Single edits to a minibinder against an Activator of Hsp90 ATPase homologue 1/2-like protein

The starting design is an 85-residue minibinder that rests its first and third helices against a largely helical surface of its target, an Activator of Hsp90 ATPase homologue 1/2-like C-terminal domain-containing protein from Pseudomonadota. All structures and outcomes described here are computational predictions, not measurements.

Target sequence: MSTTTITKTIFLEAPRAVVWTFLTEKEKLARWFHPAEHDLKEGADYTLLDHHGDMSRICWGKVLEMRPYDSLVYTFTVKPLKGAMTTVRWTLEDAAGGTRLTLTHEGIEQAAGEAAFMMLSALDAGWDVHFGKFREAAKIPVAA

Starting design: SEVEADVTLKNGSKLVLKKSGDLIVTADGETKTYSKDASDKELADLFRNNTEFFKSEEAYLILKKAYPFYEAIVFVWYRIFKGQQ

Backbone model:
């Protein structure tokens, strides 16, 4: 039986190379999501930090695939999931001089068990909030 | 019954957790009561409609105490909204 996937799509004015930096570089992740300990690297573990609190880890996983300017796949969990992993996939496509950015978030029902609907609802709302910040952070600067 | 924990936010919204396990929520001029056995739909509506509580650590701790089976969901909501000040 298929599992429910969260899918979100936004359009950004920035080209894919710029959008890619917002997904993979630690300082740019901090502008819309959470700061990372390091830039993301294929095959490596990653940790995102609670910059609105004590800088403890808030979520973490492993980077499974990085195809620059094209796709990023990583596993994703938070402490109360007790090690249960989900999978986040990002794809980037050229769109009329900008970027069509698509998120899919899989494995949530397996990770959350009986709380699956509640976790889907929370992550769905959370991605909407973060995408609002992403759109603002990734605007192309206006030349002086 | 007796109060286990409570908080009032700066905007006047209130959470009251009773020792019975009932959670009393006052927001937007309305008061609603949720039991410890509230359905998933009721709790999803509670969280979605009351995101101001997830900007408060004290409110987050009350919600975590009220719904320990849903700790991960309460945590995710808190982490999303605590930075929305």
């Amino acid at each position: 039986m298929s599992t429910t996937t969260i899918t979100k799509t936004i359009f950004l004015e920035a080209p894919r190379a710029v959008v890619w930096t917002f997904l993979t570089e630690k300082e740019k992740l901090a502008r819309w999501f959470h700061p990372a300990e390091h830039d993301l690297k294929e095959g490596a573990d990653y940790t995102l930090l609670d910059h609105h609190g004590d800088m403890s880890r808030i979520c973490w996983g492993k980077v499974l695939e990085m195809r620059p300017y094209d796709s990023l796949v990583y596993t994703f969990t938070v402490k109360p999931l007790k090690g249960a992993m989900t999978t986040v996939r990002w794809t980037l496509e050229d769109a009329a001089g900008g970027t069509r950015l698509t998120l899919t978030h899989e494995g949530i029902e397996q990770a959350a068990g009986e709380a699956a609907f509640m976790m889907l609802s929370a992550l769905d709302a959370g991605w909407d909030v973060h995408f609002g910040k992403f759109r603002e952070a990734a605007k192309i600067p206006v030349a002086a | 019954s007796e109060v286990e924990a409570d908080v009032t936010l700066k905007n006047g919204s209130k959470l009251v957790l009773k020792k019975s396990g009932d959670l009393i929520v006052t927001a937007d001029g309305e008061t609603k009561t949720y039991s410890k056995d509230a359905s998933d739909k009721e709790l999803a509506d509670l969280f979605r409609n009351n995101t101001e509580f997830f900007k408060s650590e004290e409110a987050y701790l009350i919600l975590k105490k009220a719904y320990p089976f849903y700790e991960a969901i309460v945590f995710v909501w808190y982490r999303i909204f605590k930075g929305q000040q």

Binder helix 1 lies against target F117 and M118 and hydrogen bonds to target S121, while binder Y70 reaches target A115 and M118 from a loop. Helix 3 covers a mostly nonpolar stretch of the target from M118 to V129 and a neighbouring patch around I58, V78 and P80. On that helix, binder R79 and K82 form salt bridges with target D50. Each mutant carries one binder edit and is compared with the parent, the best design up to that point.

R48T, in helix 1, ranks lower than the starting design. The arginine hydrogen bonds to target S121, and threonine is probably too short to do the same. The mutant cannot be placed reliably on the target, so this explanation remains an inference.

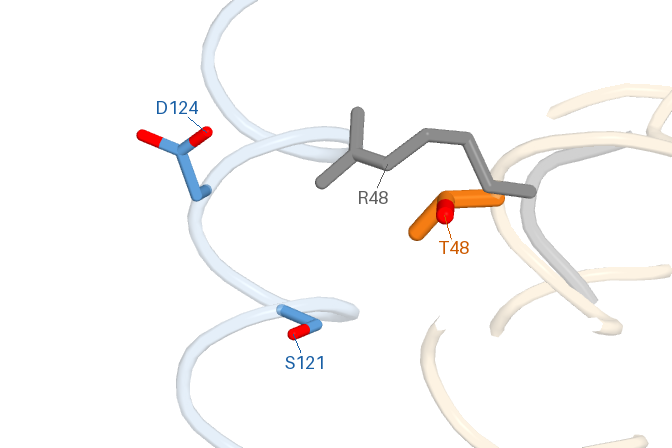
R48T near target S121 and D124, with the old side chain in gray, the new one in orange and target residues in blue. Throughout, dashed lines are the polar contacts of just the one model drawn; a bond that most other predictions lack is treated as absent in the text.

With R48V, predicted binding is also weaker, and the pose is again uncertain. Valine is about the size of threonine and has no polar group to offer target S121. Both results suggest that the length or charge of arginine helps in this parent, and R48 stays.

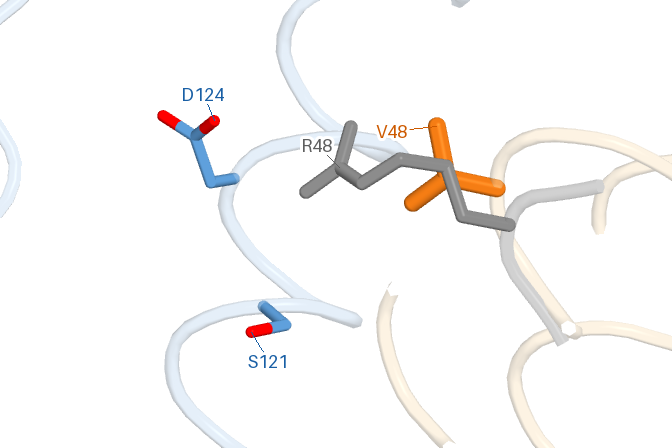
R48V with target S121 and D124.

V76L, in helix 3, scores below the parent. The valine sits against target M119 and A122. Leucine is also nonpolar but reaches farther and may crowd this spot, although the model gives no dependable arrangement in which to check.

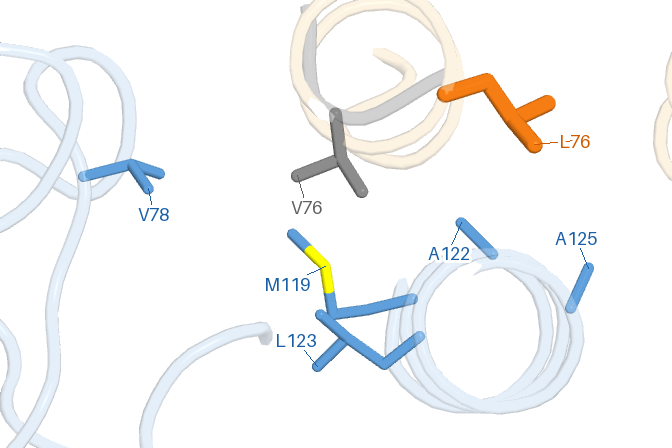
V76L laid onto the parent's pose, among target V78, M119, A122, L123 and A125.

K82Y gives a predicted loss. The lysine, near the end of helix 3, pairs with the negative charge of target D50, which a neutral tyrosine cannot do. Losing that salt bridge is a plausible cause, but where the mutant sits is unresolved.

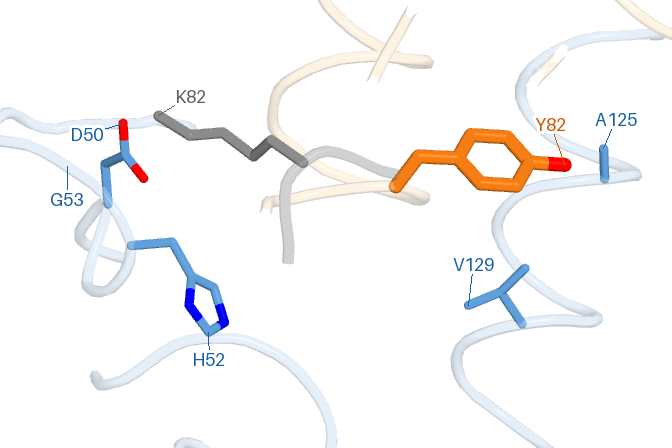
K82Y superimposed on the parent's pose, with target D50, H52, G53, A125 and V129.

The E71M mutant ranks lower, so the starting design remains the parent. Binder E71, early in helix 3, touches target P80. Methionine could in principle pack against a proline too, yet no trustworthy pose emerges, and the contacts do not explain the loss.

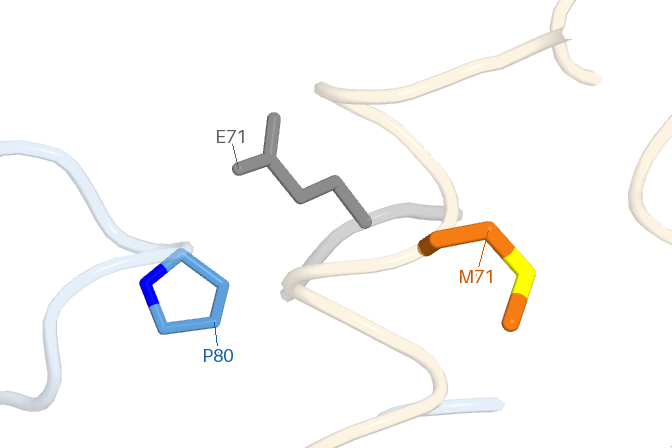
E71M beside target P80.

F75D scores far above the parent and is carried forward. The phenylalanine in helix 3 lies on target I58, V78 and P80, whereas the aspartate makes no consistent target contact. Elsewhere, binder K41 picks up target F117, and binder V76 trades its contact with target A122 for one with P80. Giving up an aromatic contact on a nonpolar patch would usually be costly. The changes at other positions suggest that the ring hinders the seating of the binder, but this mutant cannot separate the effect of less bulk from that of added charge.

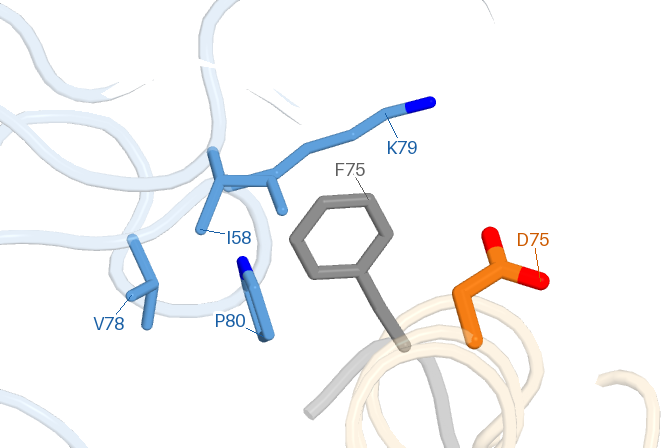
F75D with target I58, V78, K79 and P80.

On the F75D parent, K82R leaves predicted binding about the same and is not kept. Lysine and arginine each form the salt bridge with target D50 and lean on target H52. Set beside K82Y, this suggests that the positive charge matters more than which side chain supplies it.

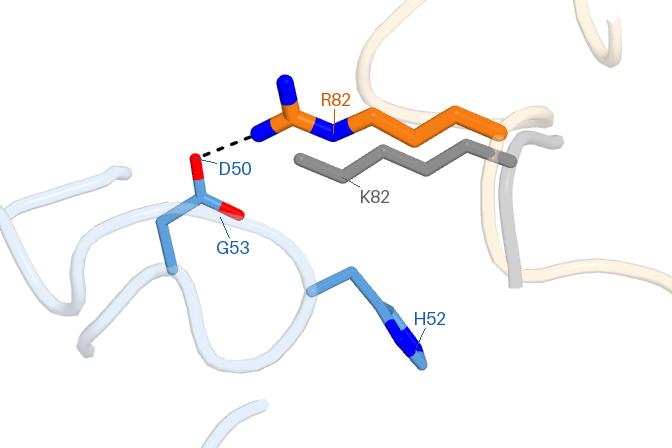
K82R near target D50, H52 and G53.

F81P produces a large predicted loss. Binder F81 contacts target V129 in the parent, and the mutant has no reliable placement. Proline removes the aromatic ring and lacks the backbone hydrogen that a helix uses for bonding, so it may also distort helix 3 between binder I80 and K82. Either effect could contribute, and F81 is retained.

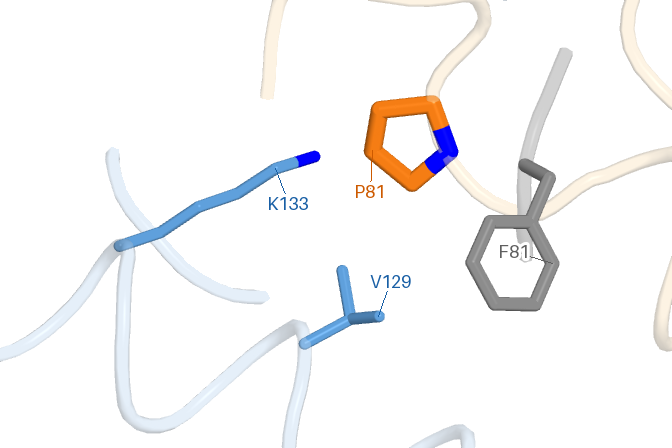
F81P overlaid on the parent's pose, with target V129 and K133.

Predicted binding is far stronger with I73V, and the parent becomes F75D+I73V. The isoleucine in helix 3 touches target P80, M118 and M119; valine, one carbon smaller, keeps the methionines and releases the proline. Binder D75 now reaches target P80, binder V76 regains target A122, and binder R79 meets target K79, while binder K41 leaves target F117. A likely reading is that trimming this side chain lets more of helix 3 settle onto the target while preserving the nonpolar contact with the methionines.

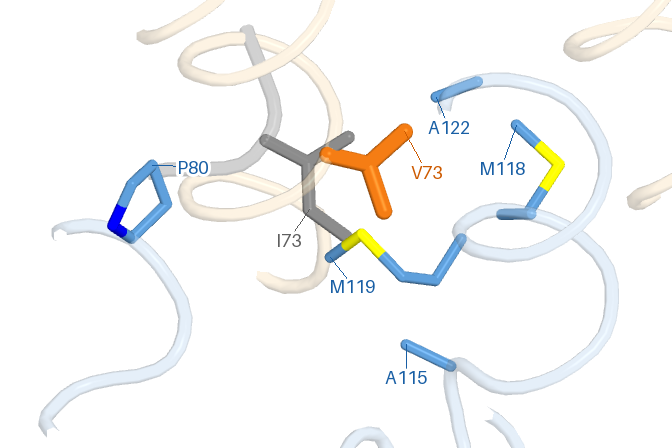
I73V among target P80, A115, M118, M119 and A122.

R79L ranks higher and is carried forward, giving F75D+I73V+R79L. In the preceding parent, binder R79 no longer shows its original salt bridge with target D50. It lies against target I58, K79 and P80, with its positive charge close to that of the lysine. Leucine keeps the contacts with target I58 and P80 and drops the one with K79. The gain probably comes from relieving that repulsion and matching a nonpolar patch with a nonpolar side chain.

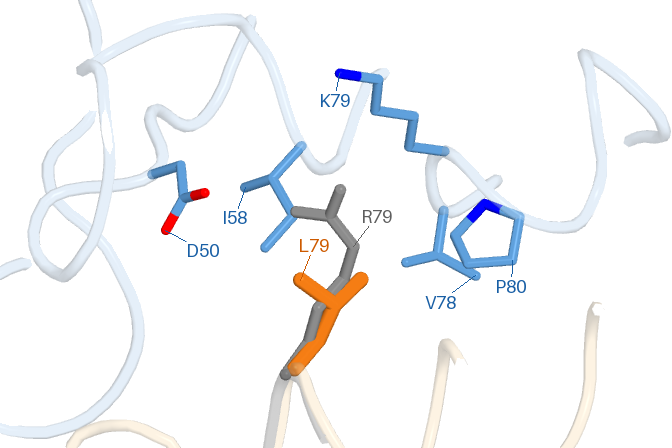
Binder edit R79L with target D50, I58, V78, K79 and P80.

D40I, in helix 1, scores about level with this parent and is not adopted. The aspartate touches target M118, and isoleucine touches both M118 and F117. Although a nonpolar side chain looks well suited to these neighbours, the added contact brings no evident benefit.

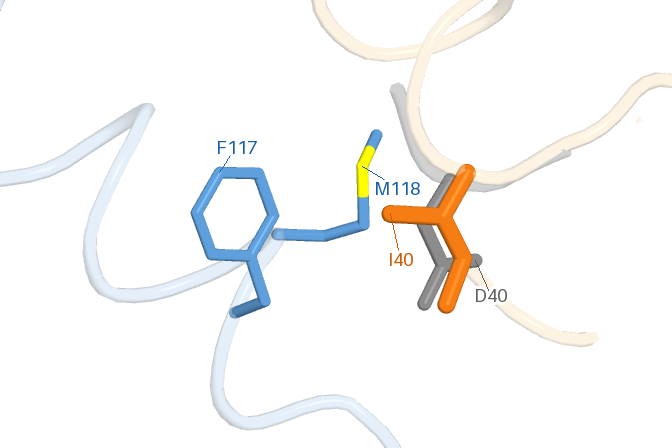
D40I next to target F117 and M118.

W77F makes little difference to the ranking, so the parent keeps W77. The tryptophan in helix 3 spans target A122 and A125. Phenylalanine covers only A122, while binder R48 gains a contact with target A125. The smaller ring appears sufficient, perhaps because the arginine takes up the surface it leaves.

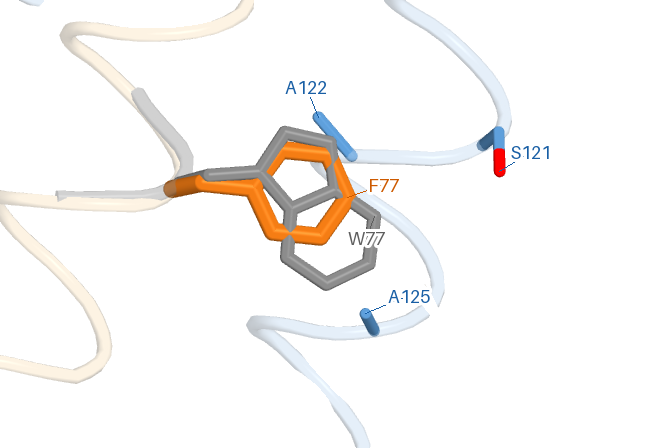
W77F with target S121, A122 and A125.

For A72K, predicted binding is essentially unchanged, and the edit is left out. Alanine and lysine both contact target P80 from helix 3. The longer, charged side chain finds no new partner, which suggests that this position has room to spare but little more to engage.

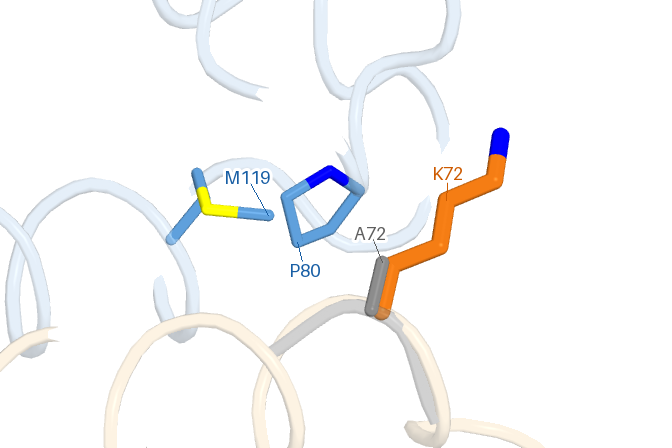
A72K near target P80 and M119.

D40V ranks alongside the parent and does not replace it. Like isoleucine, valine adds target F117 to the existing contact with M118. Shortening the branched nonpolar side chain thus changes neither its partners nor the outcome.

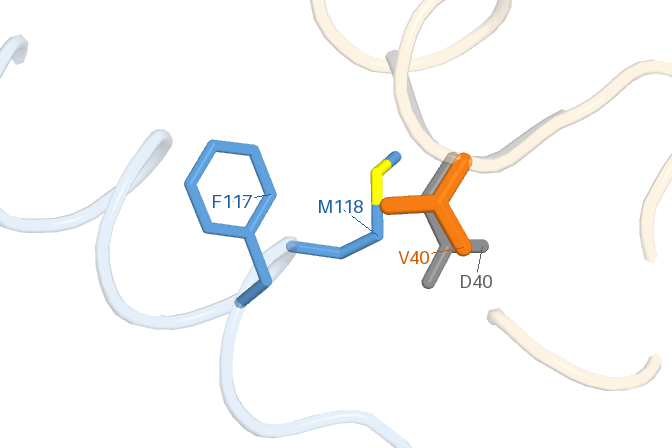
D40V beside target F117 and M118.

D40E yields neither a clear predicted gain nor a loss, and D40 stays. Glutamate preserves the negative charge and also reaches target F117 as well as M118. Since acidic and nonpolar residues fare alike, position 40 seems to have little influence on the ranking.

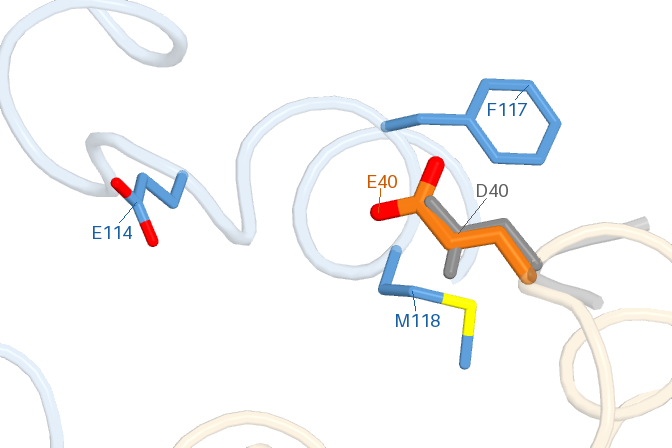
D40E with target E114, F117 and M118.

K82R, now made on F75D+I73V+R79L, again scores about the same as its parent and is not retained. The salt bridge with target D50 and the contact with target H52 persist. Binder Q84 gains a contact with target V129 to no apparent advantage, so the two basic residues look interchangeable in both backgrounds.

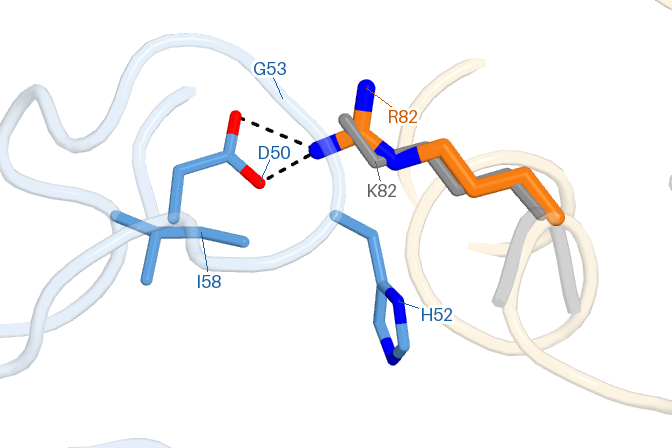
K82R with target D50, H52, G53 and I58.

The best design overall is F75D+I73V+R79L, which ranks far higher than the starting design and has a confidently predicted interface.

Final design: SEVEADVTLKNGSKLVLKKSGDLIVTADGETKTYSKDASDKELADLFRNNTEFFKSEEAYLILKKAYPFYEAVVDVWYLIFKGQQ

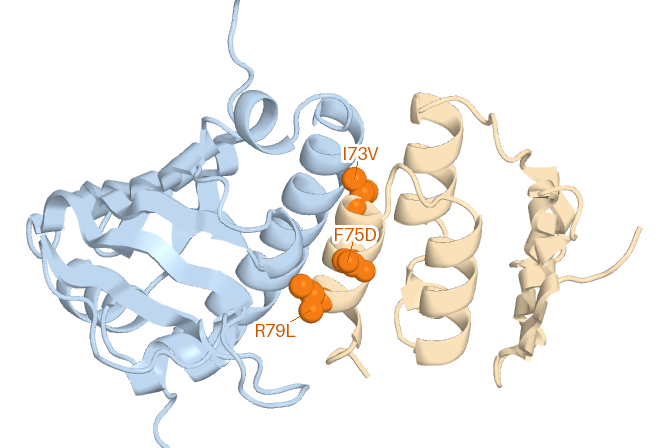
The final complex, with the target in pale blue, the binder in pale orange and the side chains changed by F75D+I73V+R79L as orange spheres.

The predictions favor a binder that lays a mostly nonpolar helical face along this target. Binder L43, F47, Y70 and V73 gather around target M118, and binder V73 and V76 meet target M119. Farther along, binder W77 covers target A122 and A125, and binder I80 and F81 meet target V129. Modest size is preferred in the middle of this face: valine ranks above isoleucine at position 73 and above leucine at 76, and aspartate ranks far above phenylalanine at 75. Either tryptophan or phenylalanine serves at 77. The favored charges follow the local surface, with a neutral leucine at binder position 79, near target K79, and lysine or arginine at 82, opposite target D50.

The predictions disfavor proline at binder position 81 and tyrosine at 82. They also disfavor threonine or valine at 48 and methionine at 71, though these edits are tested only on the starting design, and neither position is among the final design's contacts. Positions 40 and 72 tolerate the substitutions tried without improving. Across this series, the predicted gains come from smaller side chains on helix 3, including one that removes a like-charge pairing, while simply adding a contact is not enough.